Student: The target is a DUF2116 family Zn-ribbon domain-containing protein from Cytophagales.

Target sequence: MDHQKCQTCDKPLVGRIDKRFCDSQCRANFHNRHKRKTERVIAAVNRQIRKNRSILFKLCPDGKATVRKERLVDLGFSFQYFSSVYQEGSLTYYFSYEYGFAPILQQSRTEKVPVQKVLIIQYQEHMKGKFDPWKTA

Starting minibinder: HRLLLPMPNLLDDGRIYQYILYRENGKETFIVYDRDGNPVTNPAEIQEVKEIIDRAIKYYGLQ

Computed backbone of the complex, before any changes:
């Protein structure tokens, strides 16, 4: 922490050794700048979750779909961000609002190697409250 | 020592399996769960899932 210069305008400070700002205006400007940086981060995450939802919506016109992982990656999907979780038996779905994905490995008779895919589902009212992170195995 | 994050397997006949794979000090623990989350005890089923997982680990570089 620089006790010798204003943290907003960088001008030399006069007075107490622990002074951080020239005046109340510089203090307000500093905090407003910091708030805007924080809001940019929040907005970026929100945009990605909305994008994820849009991608799942497009790929799931009938409320249920299975697609290759590469399809989602190519469309700009991010597996790091979601808004909620639904768990049913051995499947865990990560929702971006009303559409959720569950990663799977699909092994078919025609494939020598299992294929990375996702199951996509649309939210149903019976799914409400079906995840408690304190009760997961 | 490794913990492989679980990823359900979907087979052509519609079967779904979940698993836990844990490796510590040369020991391997592999547990398979069916669609409903119940442990699978049939050795042939367990082996079928294990072979799918081993192929996926090798091909995708999963560790």
């Amino acid at each position: 922490m620089d006790h010798q210069k204003c943290q907003t305008c960088d001008k030399p400070l006069v007075g107490r050794i622990d002074k951080r700002f020239c005046d109340s205006q510089c203090r307000a400007n500093f905090h407003n700048r910091h708030k805007r940086k924080t809001e940019r981060v929040i907005a970026a995450v929100n945009r990605q979750i909305r994008k994820n939802r849009s991608i799942l919506f497009k790929l799931c016109p009938d409320g249920k779909a299975t697609v290759r992982k590469e399809r989602l990656v190519d469309l700009g999907f991010s597996f790091q961000y979601f808004s909620s979780v639904y768990q049913e038996g051995s499947l865990t779905y990560y929702f971006s609002y009303e559409y959720g994905f569950a990663p799977i490995l699909q092994q078919s008779r025609t494939e020598k190697v299992p294929v990375q895919k996702v199951l996509i589902i649309q939210y149903q009212e019976h799914m409400k409250g079906k995840f408690d992170p304190w009760k997961t195995a | 020592h490794r913990l492989l994050l679980p990823m359900p397997n979907l087979l052509d006949d519609g079967r779904i399996y979940q698993y836990i794979l844990y490796r510590e000090n040369g020991k391997e623990t592999f547990i398979v769960y069916d669609r409903d989350g119940n442990p699978v005890t049939n050795p042939a089923e367990i082996q079928e899932v294990k072979e799918i997982i081993d192929r996926a680990i090798k091909y995708y570089g999963l560790q």

All structures and effects on binding here are computed predictions, plausible but not measured.

What happens in the first step, with R55N and A56I in the binder's helix?

Tutor: The variant scores below the start, which remains the parent sequence. Binder Arg55 hydrogen-bonds to target Gln107 and the Lys112 backbone, while binder Ala56 rests against target Leu105. Asparagine may be too short and isoleucine too bulky, but the variant cannot be placed reliably, so its contacts are unknown.

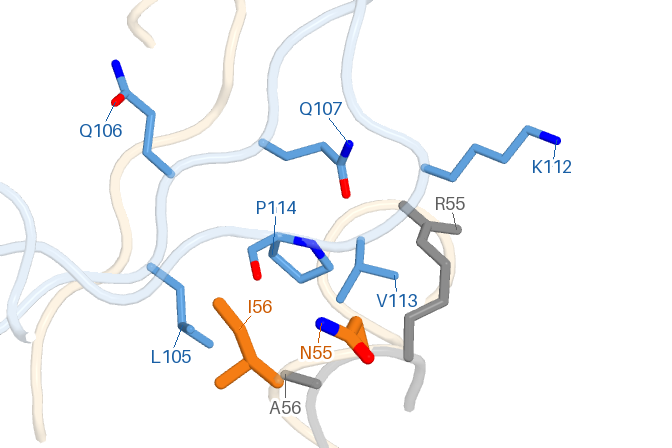
R55N and A56I overlaid on the parent's pose, with old side chains gray, new ones orange, and target residues including Leu105, Gln107 and Lys112 blue. Only one of the repeated predictions is pictured each time, with dashes for its possible hydrogen bonds; only those that persist from model to model count as bonds in the text.

Student: What about P8Y in a loop and Y60S in the helix?

Tutor: The predicted effect is negative. Binder Pro8 touches target Leu91 and pairs with the Leu105 backbone, and binder Tyr60 hydrogen-bonds to the target backbone at Pro114 and Gln116. Serine probably cannot reach as far, though no trustworthy complex emerges to show which mutation matters.

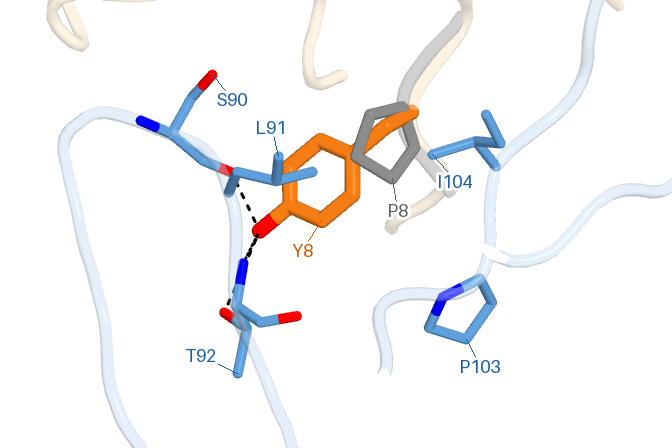
P8Y near target Ser90, Leu91, Thr92 and Ile104.

Student: And N9V in the second strand, with I53M in the helix?

Tutor: This scores far above the parent sequence, and both mutations are carried forward. The old side chains only graze target Leu105, whereas valine and methionine both settle against it. Better hydrophobic cover of that leucine is a likely reason, even as binder Asp12 loses some contacts, but neither mutation can be credited alone.

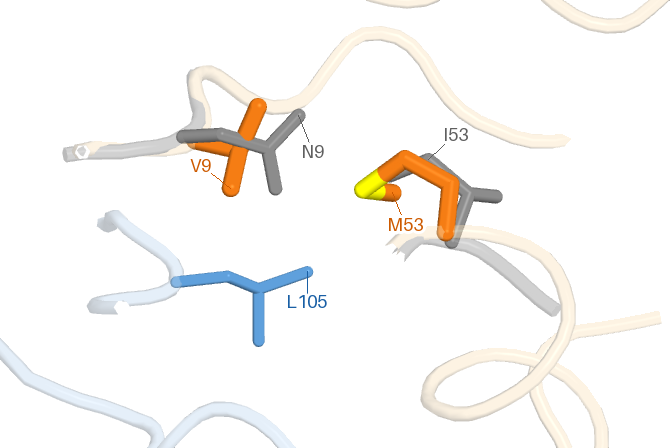
N9V and I53M around target Leu105.

Student: How do Q18S in the third strand and D36N in a loop fare?

Tutor: They score below the parent sequence. Binder Gln18 lies against target Ser90, and the smaller serine trades that packing for a hydrogen bond. Binder position 36 stays marginal either way. Binder Val9 and Tyr60 also slip off target Leu105, which may contribute.

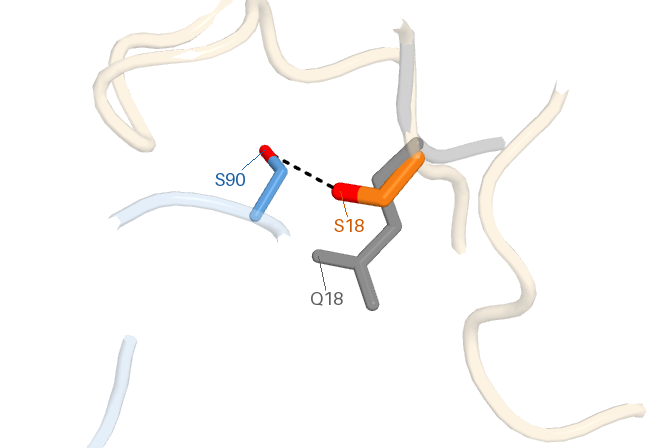
Q18S beside target Ser90.

Student: What if Q18N comes with the loop mutation M7L?

Tutor: The predicted effect is strongly negative. Binder Met7 covers target Ile104 and Leu105, while leucine meets Pro103 and Leu105. Binder Asn18 adds a hydrogen bond to the target's Ser90 backbone, but binder Met53 and Tyr60 leave target Leu105. That disturbed packing may outweigh the contacts gained.

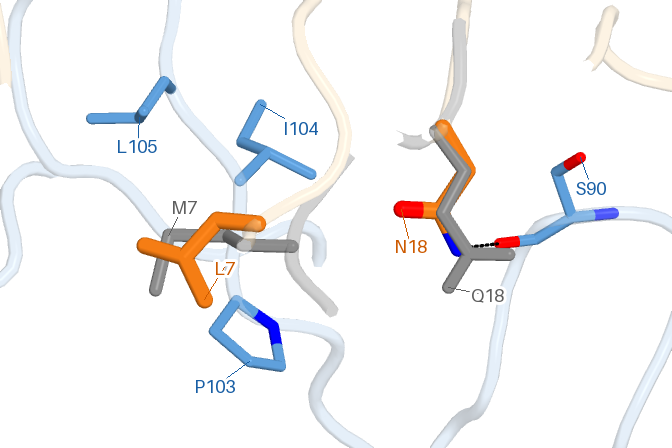
M7L and Q18N with target Ser90, Pro103, Ile104 and Leu105.

Student: Next, H1Q at the binder's N-terminus, together with M7R?

Tutor: That pair scores far below the parent sequence. Neither residue at binder position 1 has a lasting contact. Binder Arg7 lies along target Pro103, Ile104 and Leu105, bringing a charge to a nonpolar stretch that methionine presumably suits better.

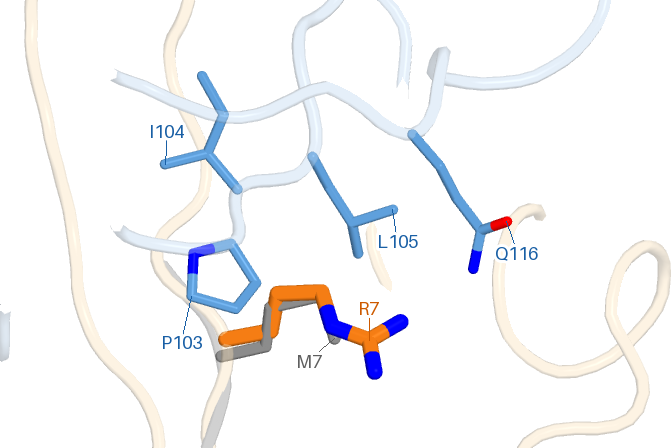
M7R near target Pro103, Ile104 and Leu105.

Student: What do D34Y in a loop and I52N in the helix do?

Tutor: Their predicted effect is strongly negative. In the parent sequence, the backbone of binder Asp34 hydrogen-bonds to target Ser90, and binder Ile52 leans on target Pro114. Polar asparagine is plausibly a poor partner for that ring, but with no dependable placement of the variant, the cause stays open.

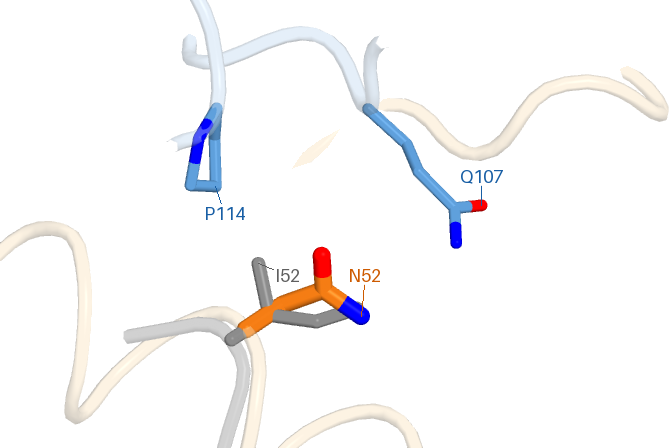
I52N with target Gln107 and Pro114.

Student: How about I16V in the third strand, plus D36E?

Tutor: The predicted effect is neutral, so the parent sequence stays. Binder Ile16 reaches target Leu91 and the shorter valine does not, suggesting that this contact is dispensable. Binder Glu36, like the aspartate, only skims the target near Gly89.

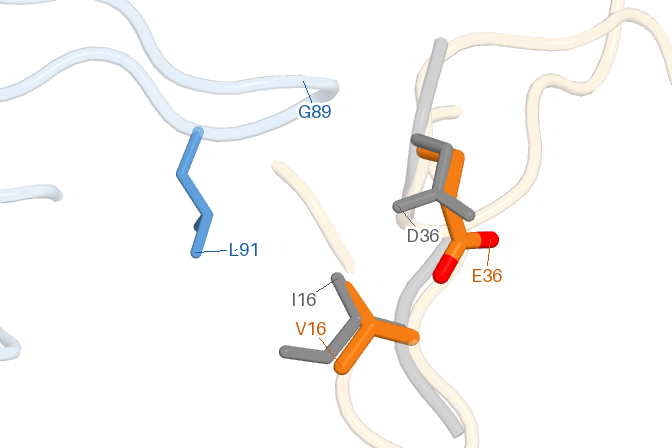
D36E and I16V with target Gly89 and Leu91.

Student: And P8Y paired with another loop mutation, D12W?

Tutor: This scores about level with the parent sequence and is not kept. Binder Tyr8 retains proline's backbone bond to target Leu105, adds hydrogen bonds to Ser90 and Thr92, and reaches Ile104. Binder Trp12 meets target Gln107 and Arg109 much as aspartate does. The extra contacts bring no net gain, perhaps partly because binder Val9 loses touch with target Leu105.

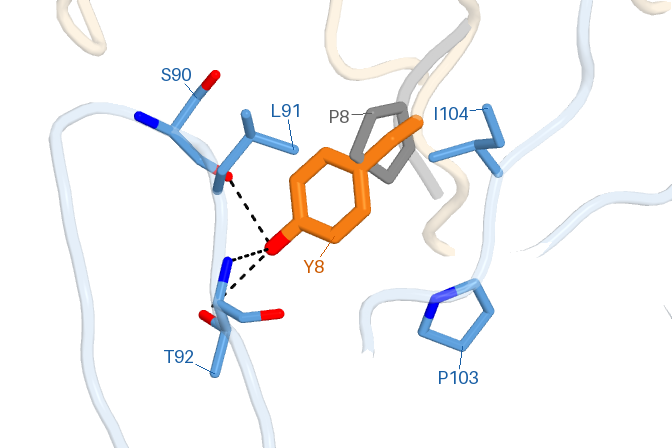
P8Y among target Ser90, Leu91, Thr92 and Ile104.

Student: What does E48K, in the helix, do by itself?

Tutor: It scores above the parent sequence and is kept. Binder Glu48 has no stable contact, and lysine only brushes target Gln107, so direct contact explains little. The benefit may come from the changed charge or from small shifts elsewhere: binder Ile52 now meets target Gln107, and binder Pro8 meets target Pro103.

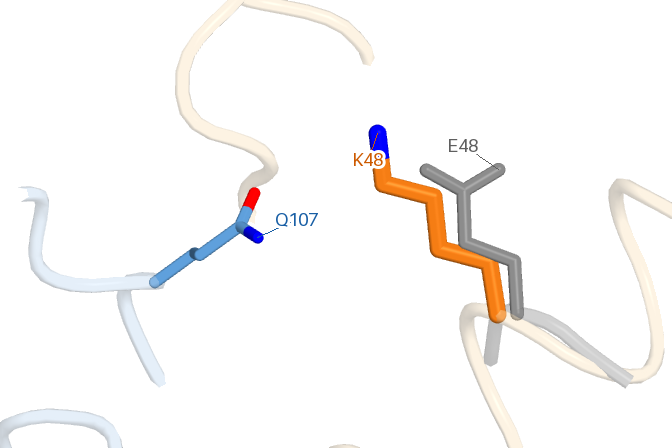
E48K near target Gln107.

Student: What about two strand mutations, L10T and Q18Y?

Tutor: The variant falls far below the parent sequence. Binder Leu10 makes backbone hydrogen bonds with target Leu105 and Gln107, and its side chain lies over Ile104 and Gln106. Threonine keeps the bonds but loses Ile104, while binder Tyr18 still touches target Ser90. Lost hydrophobic contact is a reasonable suspect, though the bulky tyrosine could also contribute.

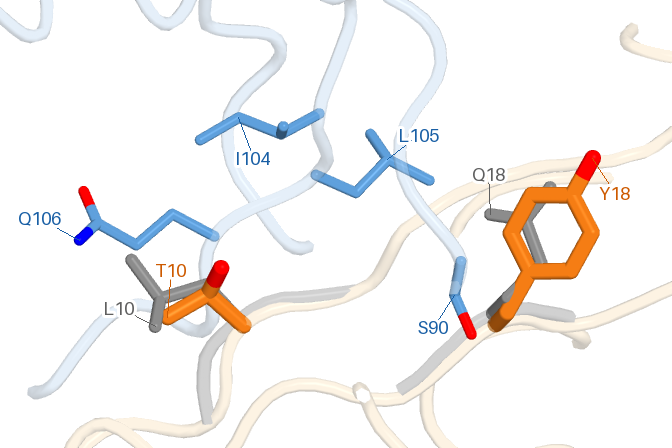
L10T and Q18Y with target Ser90, Ile104, Leu105 and Gln106.

Student: And Y33F alone, in the fourth strand?

Tutor: The predicted effect is large and negative. Both rings make only glancing contact with target Ser90, so the contacts do not explain why removing a hydroxyl costs so much.

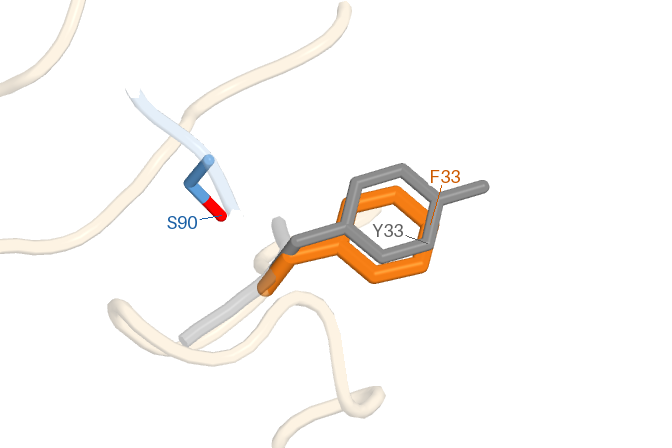
Y33F beside target Ser90.

Student: How does the step with M7D and D12K turn out?

Tutor: It scores far below the parent sequence. Binder Lys12 keeps the backbone bond to target Gln107. Binder Asp7 replaces a greasy side chain with a carboxylate beside target Pro103, Ile104 and Leu105, where shedding water is probably costly. Neighboring binder Pro8 also loses target Pro103 and Ile104.

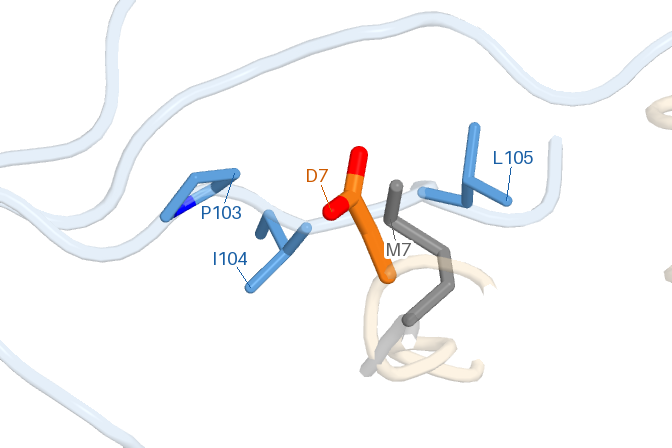
M7D against target Pro103, Ile104 and Leu105.

Student: What about M7R with no accompanying mutation?

Tutor: Its predicted effect is strongly negative. Compared with methionine, arginine exchanges target Ile104 for Pro103 and keeps Leu105. A new salt bridge between binder Asp12 and target Arg109 does not compensate. This step isolates the mutation and supports the inference that charge is unwelcome at binder position 7.

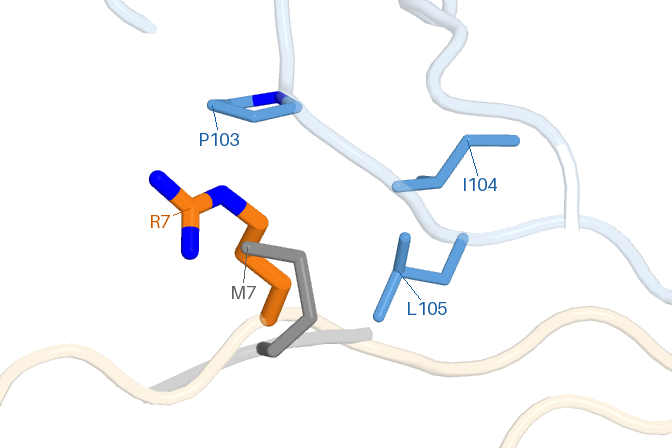
M7R alongside target Pro103, Ile104 and Leu105.

Student: What follows from Y33K with G37R in the nearby loop?

Tutor: The pair scores above the parent sequence, and both are carried forward. Binder Gly37 hardly reaches target Gly89 and Ser90, whereas arginine rests on both. Binder position 33 swaps a faint contact with target Ser90 for one with Ala137. Fuller contact with the target loop may help, and lysine has a polar tip, like tyrosine and unlike phenylalanine, but the two effects cannot be separated.

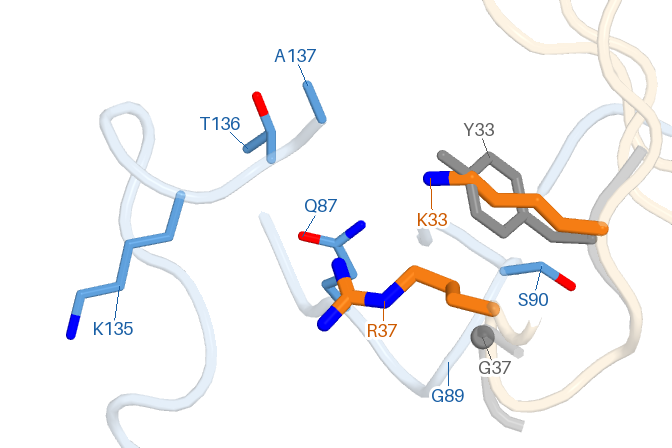
G37R and Y33K with target Gly89, Ser90 and Ala137.

Student: And M7P together with R37A?

Tutor: The predicted effect is positive, making this the parent sequence. Binder Met7 at this point touches only target Leu105, while proline spans Pro103, Ile104 and Leu105. Its nonpolar ring may both suit that surface and stiffen the loop. Binder Ala37 keeps target Gly89 but gives up Ser90, and binder Tyr60 regains target Leu105. Either mutation could supply the gain.

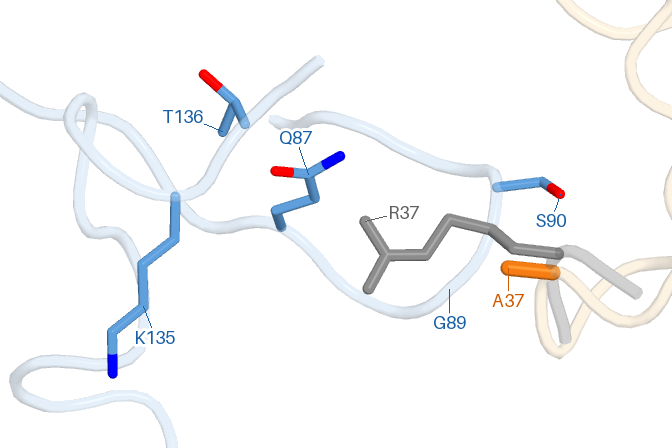
R37A near target Gly89 and Ser90.

Student: What about P8Q with Y59V in the helix?

Tutor: That scores far below the parent sequence. Binder Gln8 keeps proline's contacts and adds a hydrogen bond to the target's Ser90 backbone, and binder Val59 touches target Val113 as tyrosine does. However, binder Pro6 displaces Pro7 on target Pro103, Ile104 and Leu105. A shifted loop or the smaller side chain at binder position 59 could be responsible.

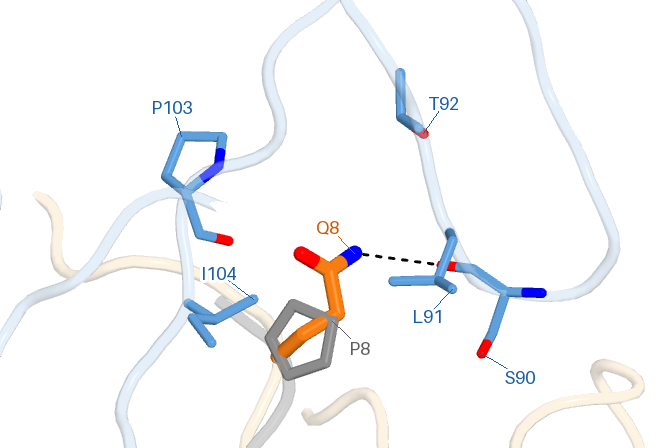
P8Q with target Ser90, Leu91, Pro103 and Ile104.

Student: Which design comes out best overall?

Tutor: The one from the M7P and R37A step. It scores far above the start, has a confidently predicted interface, and differs by M7P, N9V, Y33K, G37A, E48K and I53M.

Final sequence: HRLLLPPPVLLDDGRIYQYILYRENGKETFIVKDRDANPVTNPAEIQKVKEIMDRAIKYYGLQ

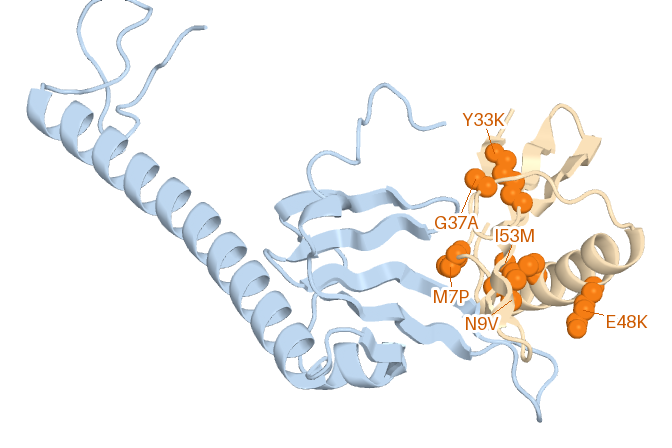
The whole final complex, with the target pale blue, the binder pale orange and side chains that differ from the start as orange spheres.

Student: So what does this target want from a binder?

Tutor: The predictions favor backbone pairing surrounded by nonpolar side chains. Binder Pro8 and Leu10 hydrogen-bond to the target backbone at Leu105, and Leu10 also at Gln107. Binder Pro7, Leu10 and Met53 cover the target stretch from Pro103 to Leu105. The largest gain comes with binder Val9 and Met53 together, although only Met53 retains its contact in the final model.

The binder's helix supplies hydrophobic Ile52, small Ala56, long Arg55 and aromatic Tyr59 and Tyr60 to the target region from Lys112 to Gln116. Binder Gln18, Ala37 and the backbones of Asp34 and Arg35 hold the target's Gly89 and Ser90 loop. Most of these preferences rest on paired mutations or contacts alone, so they are tentative. At the binder's rim, the predictions favor lysine over glutamate at 48 and apparently a polar tip at 33.

They argue against charge at binder position 7 and phenylalanine at 33 and, less certainly, against shrinking Leu10, Arg55 or the helix tyrosines, or making Ile52 polar. Extra hydrogen bonds alone do not reliably improve predicted binding.